Target: HPt domain-containing protein from Chitinophagaceae bacterium.

Target sequence: MNYRFSDHLDLAKLQEFYDGDPRLAVGVFDAFVMETVTALPELGNLYTSGDLAEFRRLVHKIKPGFLYVGLTSLYEKLSELEVRCGEVKQTSELSAHYAAVTTRLLVEVPWVENELGKLKELEAMAS

Starting binder sequence: MRRDDEAFRELLRAFRRAYDELEDEDLGDEEFVEALEEAGIALFRTFRGRLTAREERFFLAMLRAALFDDEAPDEEYDRRIRRRLA

Predicted starting complex, target first:
Amino acid sequence: MNYRFSDHLDLAKLQEFYDGDPRLAVGVFDAFVMETVTALPELGNLYTSGDLAEFRRLVHKIKPGFLYVGLTSLYEKLSELEVRCGEVKQTSELSAHYAAVTTRLLVEVPWVENELGKLKELEAMAS
Amino acid sequence: MRRDDEAFRELLRAFRRAYDELEDEDLGDEEFVEALEEAGIALFRTFRGRLTAREERFFLAMLRAALFDDEAPDEEYDRRIRRRLA
Repeated sequence: MNYRFSDHLDLAKLQEFYDGDPRLAVGVFDAFVMETVTALPELGNLYTSGDLAEFRRLVHKIKPGFLYVGLTSLYEKLSELEVRCGEVKQTSELSAHYAAVTTRLLVEVPWVENELGKLKELEAMAS
Repeated sequence: MRRDDEAFRELLRAFRRAYDELEDEDLGDEEFVEALEEAGIALFRTFRGRLTAREERFFLAMLRAALFDDEAPDEEYDRRIRRRLA
């Protein structure tokens, strides 16, 4: 069975990772929603509190998940953000970069959540 | 169920839990990487036989990405890890 992902996501990357296998994809997308999306409030807390070291560590930890779910452009922006965390003295120096990331999160995370819903529906039908 | 459809999800959850626990131990960078790699290999060994070949390759790529800033496939690394499992 060849599953077709939404055009909102990076189809070339998703083909590379999953080769049209929705069973592999559902596990990875579920882990992203359950573990990465749920970490986003803490990322905001670390930014606001000025804890640059912990902010950078969390960016590093969550960054790969965005690639695995086909949010390649956002992954690249997070990679750039991680590099900048090593170049600045305070999180306030990252304000424009972080604002751009949060704006994209608001738009793009729902695309992934919608995809997970479709994958789960397909999984339920196979049972 | 026709297959062990939960094994890969269990592995991903267990790996995240191990990651979180190691972060709490205040390890140095090199010690953290070594501990995380050992935990990932131990988990992979525990789940091996319950995973498809694609699931195995994906987990090894995730392990490499967590340890190093390199998300690209690396067949040499994958072979090295698999030898440690034998």

All structures and binding outcomes here come from computation rather than measurement.

## Mutant R13K

Does R13K give the target a stronger partner than the starting design? No, a much weaker one is predicted. The binder's R13, in helix 1, only grazes target E35, yet with lysine there the complex cannot be modelled reliably. The positive charge is retained, and so faint a contact does not explain the loss.

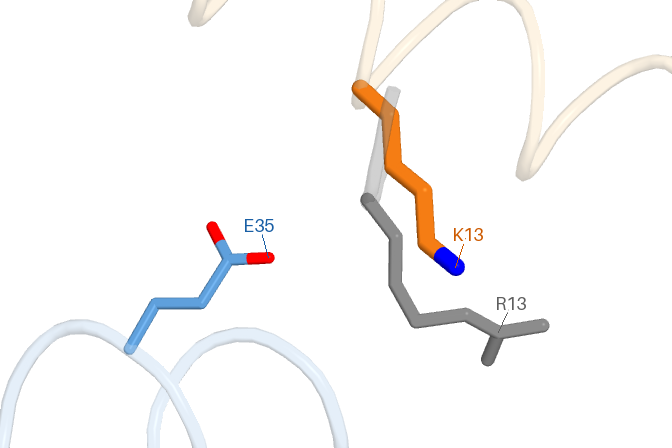
R13K beside target E35, with the old side chain in gray, the new one in orange and target residues in blue. In every panel, a dashed line is a polar contact in that particular model; the text counts only contacts that most of the models share.

## Mutant R9N

Does R9N reduce the binder's affinity? Yes, predicted affinity falls sharply. In helix 1, binder R9 rests against target G27 and forms a salt bridge with target E123. The mutant finds no dependable placement, perhaps because asparagine is too short and lacks the charge to replace that bridge.

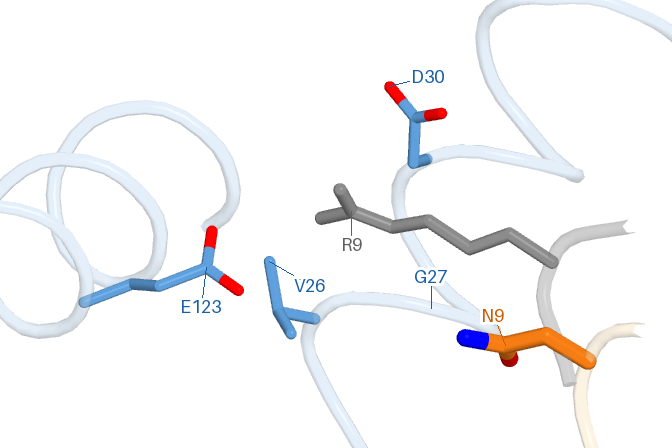
R9N with target V26, G27, D30 and E123.

## Mutant R16L

Will R16L let the binder engage the target more strongly? No, less strongly, according to the prediction. Binder R16, in helix 1, lies against target E35 and K61, pairing with the first despite sharing the charge of the second. Leucine leaves the binding arrangement uncertain. The salt bridge probably outweighs any repulsion.

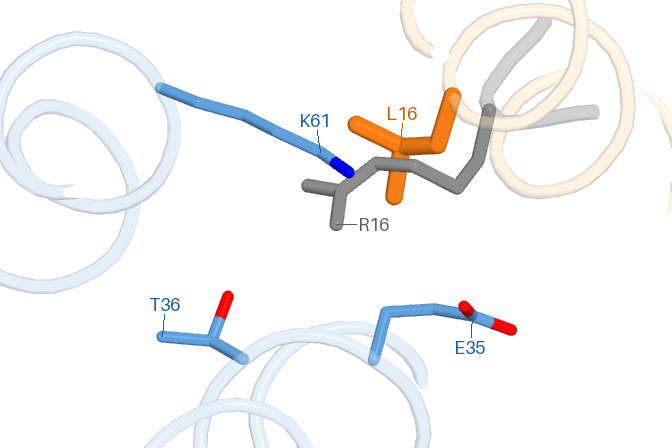
R16L with target E35, T36 and K61.

## Mutant A65G

Would you expect A65G to destabilise the complex? No, the complex is predicted to be more stable. At this helix 3 position, alanine and glycine both just brush target Y68. The gain appears nearby, where binder E71 now also meets target P64 and Y68. Removing a methyl group may let the following loop settle closer. A65G is carried forward.

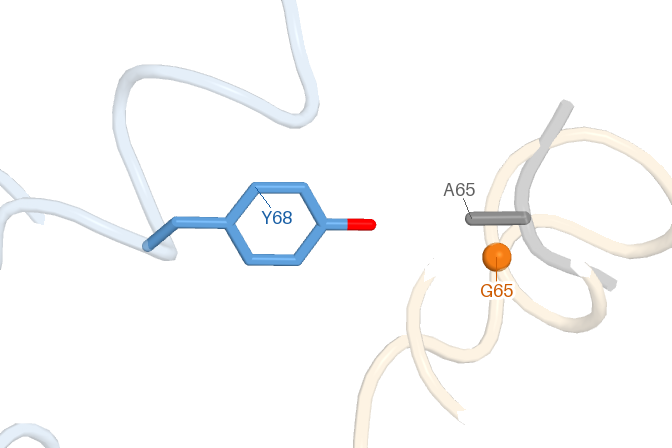
A65G beside target Y68.

## Mutant D20S

Does D20S give better affinity than the best design so far? No, computed affinity is far poorer. Binder D20, in helix 1, forms a salt bridge with target K61, and the serine mutant has no reliable bound structure. A neutral hydroxyl is probably a poor substitute for a carboxylate facing this lysine.

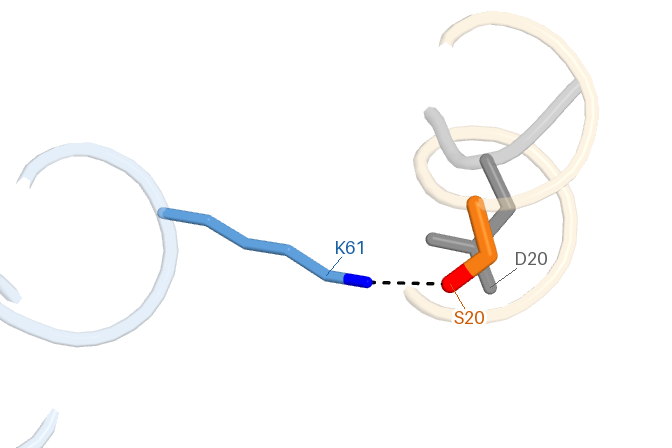
D20S beside target K61.

## Mutant F58W

Should F58W be avoided? Yes, predicted binding drops steeply. Binder F58, in helix 3, nestles among target F17, Y18, L24, V28 and Y68, a largely hydrophobic pocket. With tryptophan, no convincing complex emerges. Its double ring may be too bulky for the space.

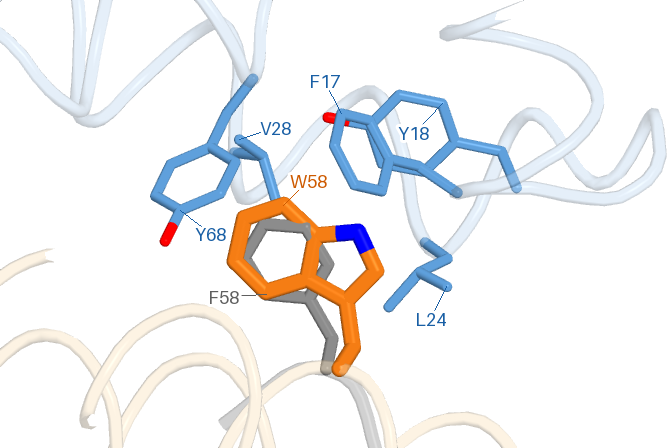
F58W among target F17, Y18, L24, V28 and Y68.

## Mutant R9Y

Does R9Y make a stronger partner for the target? No, the modelled partner is far weaker. In the best design so far, binder R9 still pairs with target E123, while the tyrosine mutant cannot be placed with confidence. Tyrosine offers more reach than asparagine but is also neutral, which points to the missing charge.

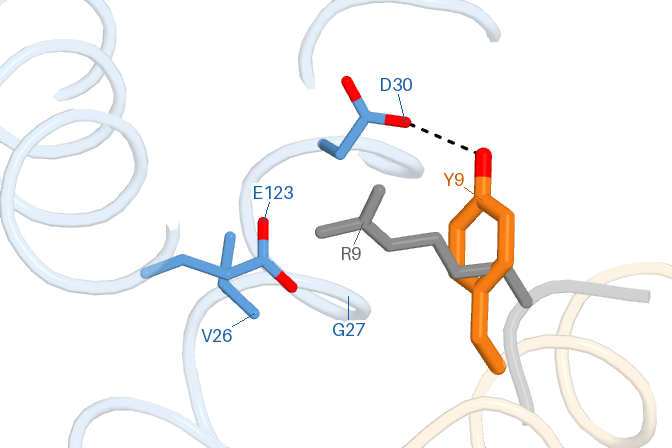
R9Y with target V26, G27, D30 and E123.

## Mutant A72L

Does A72L lower affinity for the target? Yes, computed affinity decreases greatly. Neither alanine nor leucine makes a lasting target contact from this position in the loop after helix 3. However, neighbouring binder E71 loses its packing against target P64, L67 and Y68. Leucine may unsettle the loop while adding nothing of its own.

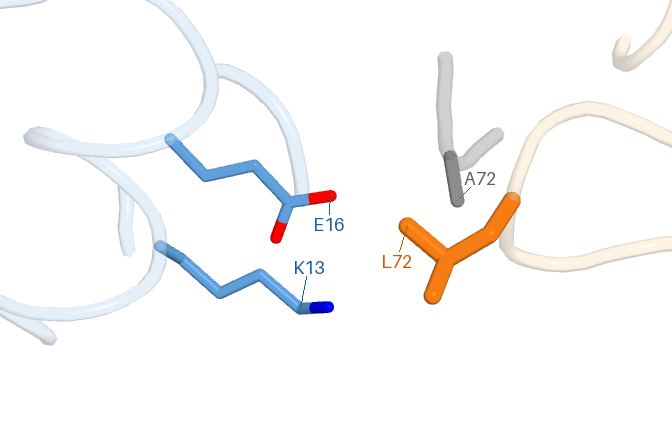
A72L with target K13 and E16.

## Mutant E71A

Will E71A let the binder hold the target more strongly? Yes, a stronger hold is predicted. Binder E71, in the same loop, lies against target P64, L67, Y68 and Y75, and hydrogen-bonds to Y75. Alanine keeps the packing with P64 and Y75 and bonds to Y75 through its backbone.

Elsewhere, the backbone of binder A66 gains a hydrogen bond to target H60, and binder P73 meets target F17, though binder E23 loses a salt bridge with target R57. A small, neutral side chain may seat the loop better on this fairly hydrophobic surface. E71A is kept alongside A65G.

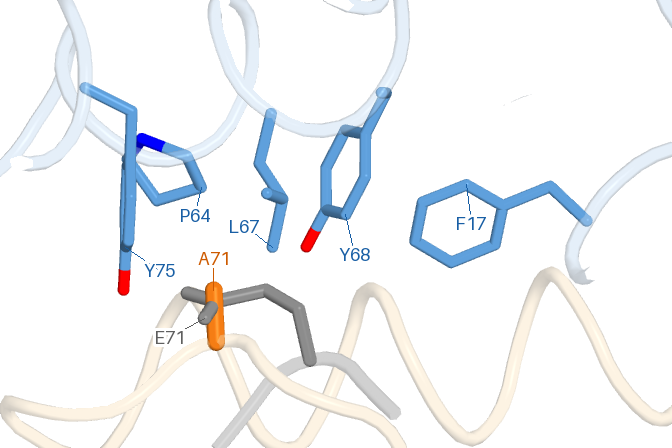
E71A with target F17, P64, L67, Y68 and Y75.

## Mutant F58I

Would you expect F58I to make the complex less stable? Yes, modelled stability declines. Isoleucine still touches target Y18 and L24 but gives up the phenylalanine's contacts with F17, V28 and Y68. Binder F8 also loses target L24, and a new hydrogen bond from binder R57 to the backbone of target E16 does not make up the difference. This shorter, branched side chain probably underfills the pocket.

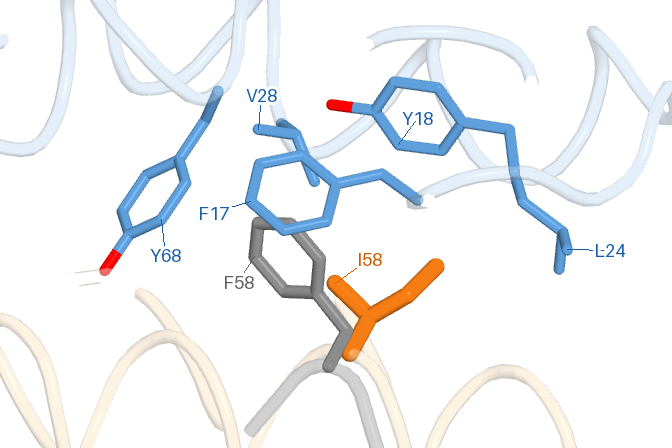
F58I among target F17, Y18, L24, V28 and Y68.

## Mutant R9F

Does R9F improve on the affinity of the best design so far? No, predicted affinity is much poorer. Phenylalanine cannot reproduce the salt bridge from binder R9 to target E123, and the mutant's position on the target is unresolved. As with asparagine and tyrosine, loss of the positive charge is a likely cause.

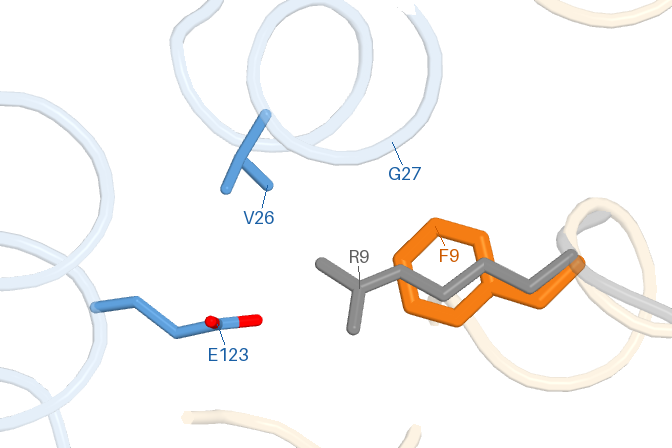
R9F laid onto the earlier design's pose, with target V26, G27 and E123.

## Mutant G65S

Is G65S an edit to avoid? Yes, computed binding falls a long way. Binder G65 only skims target P64 and Y68, whereas serine presses on P64 and hydrogen-bonds to Y68. Meanwhile, binder A71 loses its packing on target P64 and its backbone bond to target Y75, and binder P73 parts from target E16. Since glycine also beats alanine, even a small side chain here may keep the loop from seating.

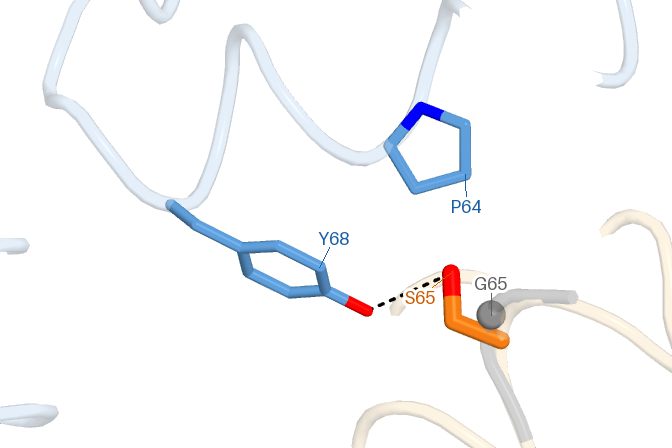
G65S with target P64 and Y68.

## Mutant F58M

Does F58M offer the target a stronger partner than the best design so far? Yes, a stronger one is predicted. Methionine keeps the phenylalanine's contacts with target F17, Y18, L24, V28 and Y68. In addition, binder E55 now rests on target L24, and binder M62 on target V28. A long, flexible side chain may span the pocket better than isoleucine, without the bulk of tryptophan, and let helix 3 fit more snugly. F58M joins A65G+E71A.

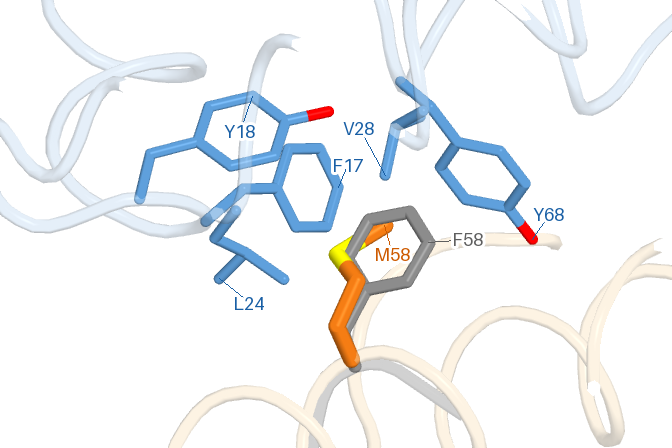
F58M among target F17, Y18, L24, V28 and Y68.

## Mutant A72E

Does A72E cost the binder affinity? No, predicted affinity increases. By now, binder A72 lightly touches target L67. Glutamate packs against L67 and forms a salt bridge with target K13, although it sits near the like charge of target E16, and binder P73 loses contact with E16. The bridge, which neither alanine nor leucine can make, probably outweighs these costs. A72E is retained too.

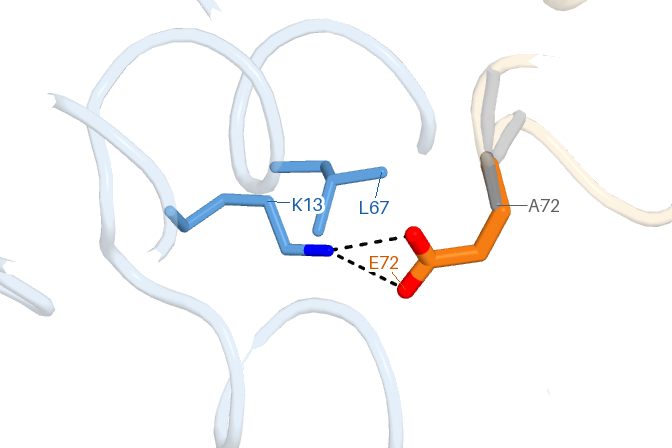
A72E with target K13 and L67.

## Mutant R54K

Will R54K let the binder grip the target more strongly? No, the modelled grip is about the same. In helix 3, arginine and lysine both lie against target D19 and form a salt bridge with it, so either positive side chain appears to serve. The binder keeps R54.

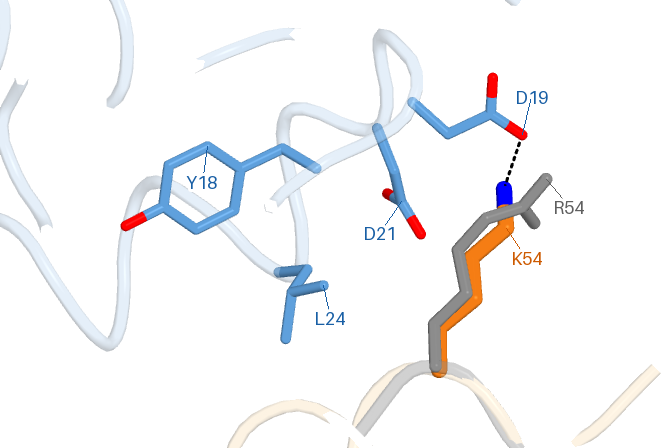
R54K with target Y18, D19, D21 and L24.

## Mutant V33R

Would you expect V33R to destabilise the complex? No, computed stability stays about level. Binder position 33, in helix 2, makes no persistent target contact as valine or arginine, which probably explains the indifference. V33 stays.

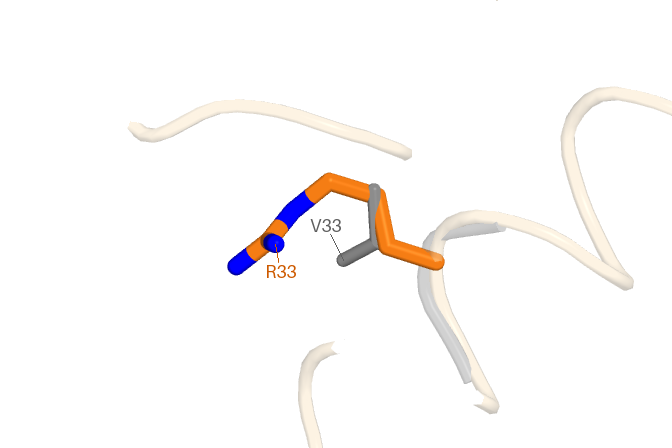
V33R, with no target residue close enough to be drawn.

## What the target wants

The best design overall carries F58M+A65G+E71A+A72E. It is predicted to bind far better than the starting design, with a confidently modelled interface.

Final binder sequence: MRRDDEAFRELLRAFRRAYDELEDEDLGDEEFVEALEEAGIALFRTFRGRLTAREERMFLAMLRGALFDDAEPDEEYDRRIRRRLA

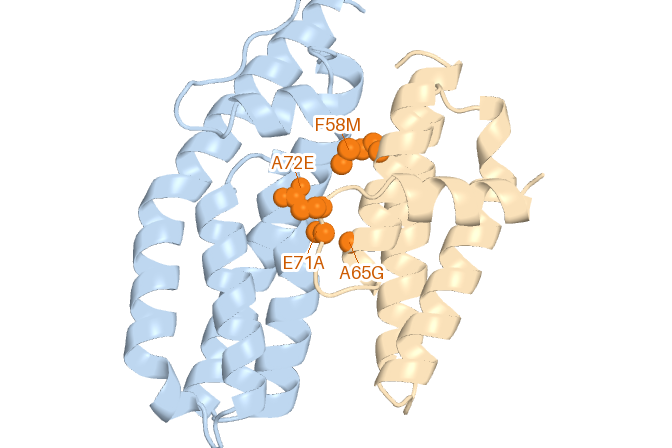
The whole final complex, with the target in pale blue, the binder in pale orange and side chains that differ from the start as orange spheres.

Along binder helix 1, the predictions favor keeping the charged partners: R9 for target E123, R16 for target E35, and D20 for target K61. Every neutral replacement tried at these positions weakens predicted binding. They also favor arginine over lysine at binder position 13, for reasons the contacts leave open.

In helix 3, they favor a long, flexible hydrophobic side chain at binder position 58, facing target F17, Y18, L24, V28 and Y68. Methionine does best, ahead of phenylalanine, while branched isoleucine and especially bulky tryptophan are disfavored. Binder position 54 accepts arginine or lysine opposite target D19. Position 65 does best as glycine, even though serine adds a hydrogen bond there.

In the following loop, the predictions favor a small alanine at binder position 71, against target P64 and Y75, and a glutamate at position 72 to pair with target K13. They weigh against leucine at 72 and, more broadly, against edits that pull this loop's contacts away from the target.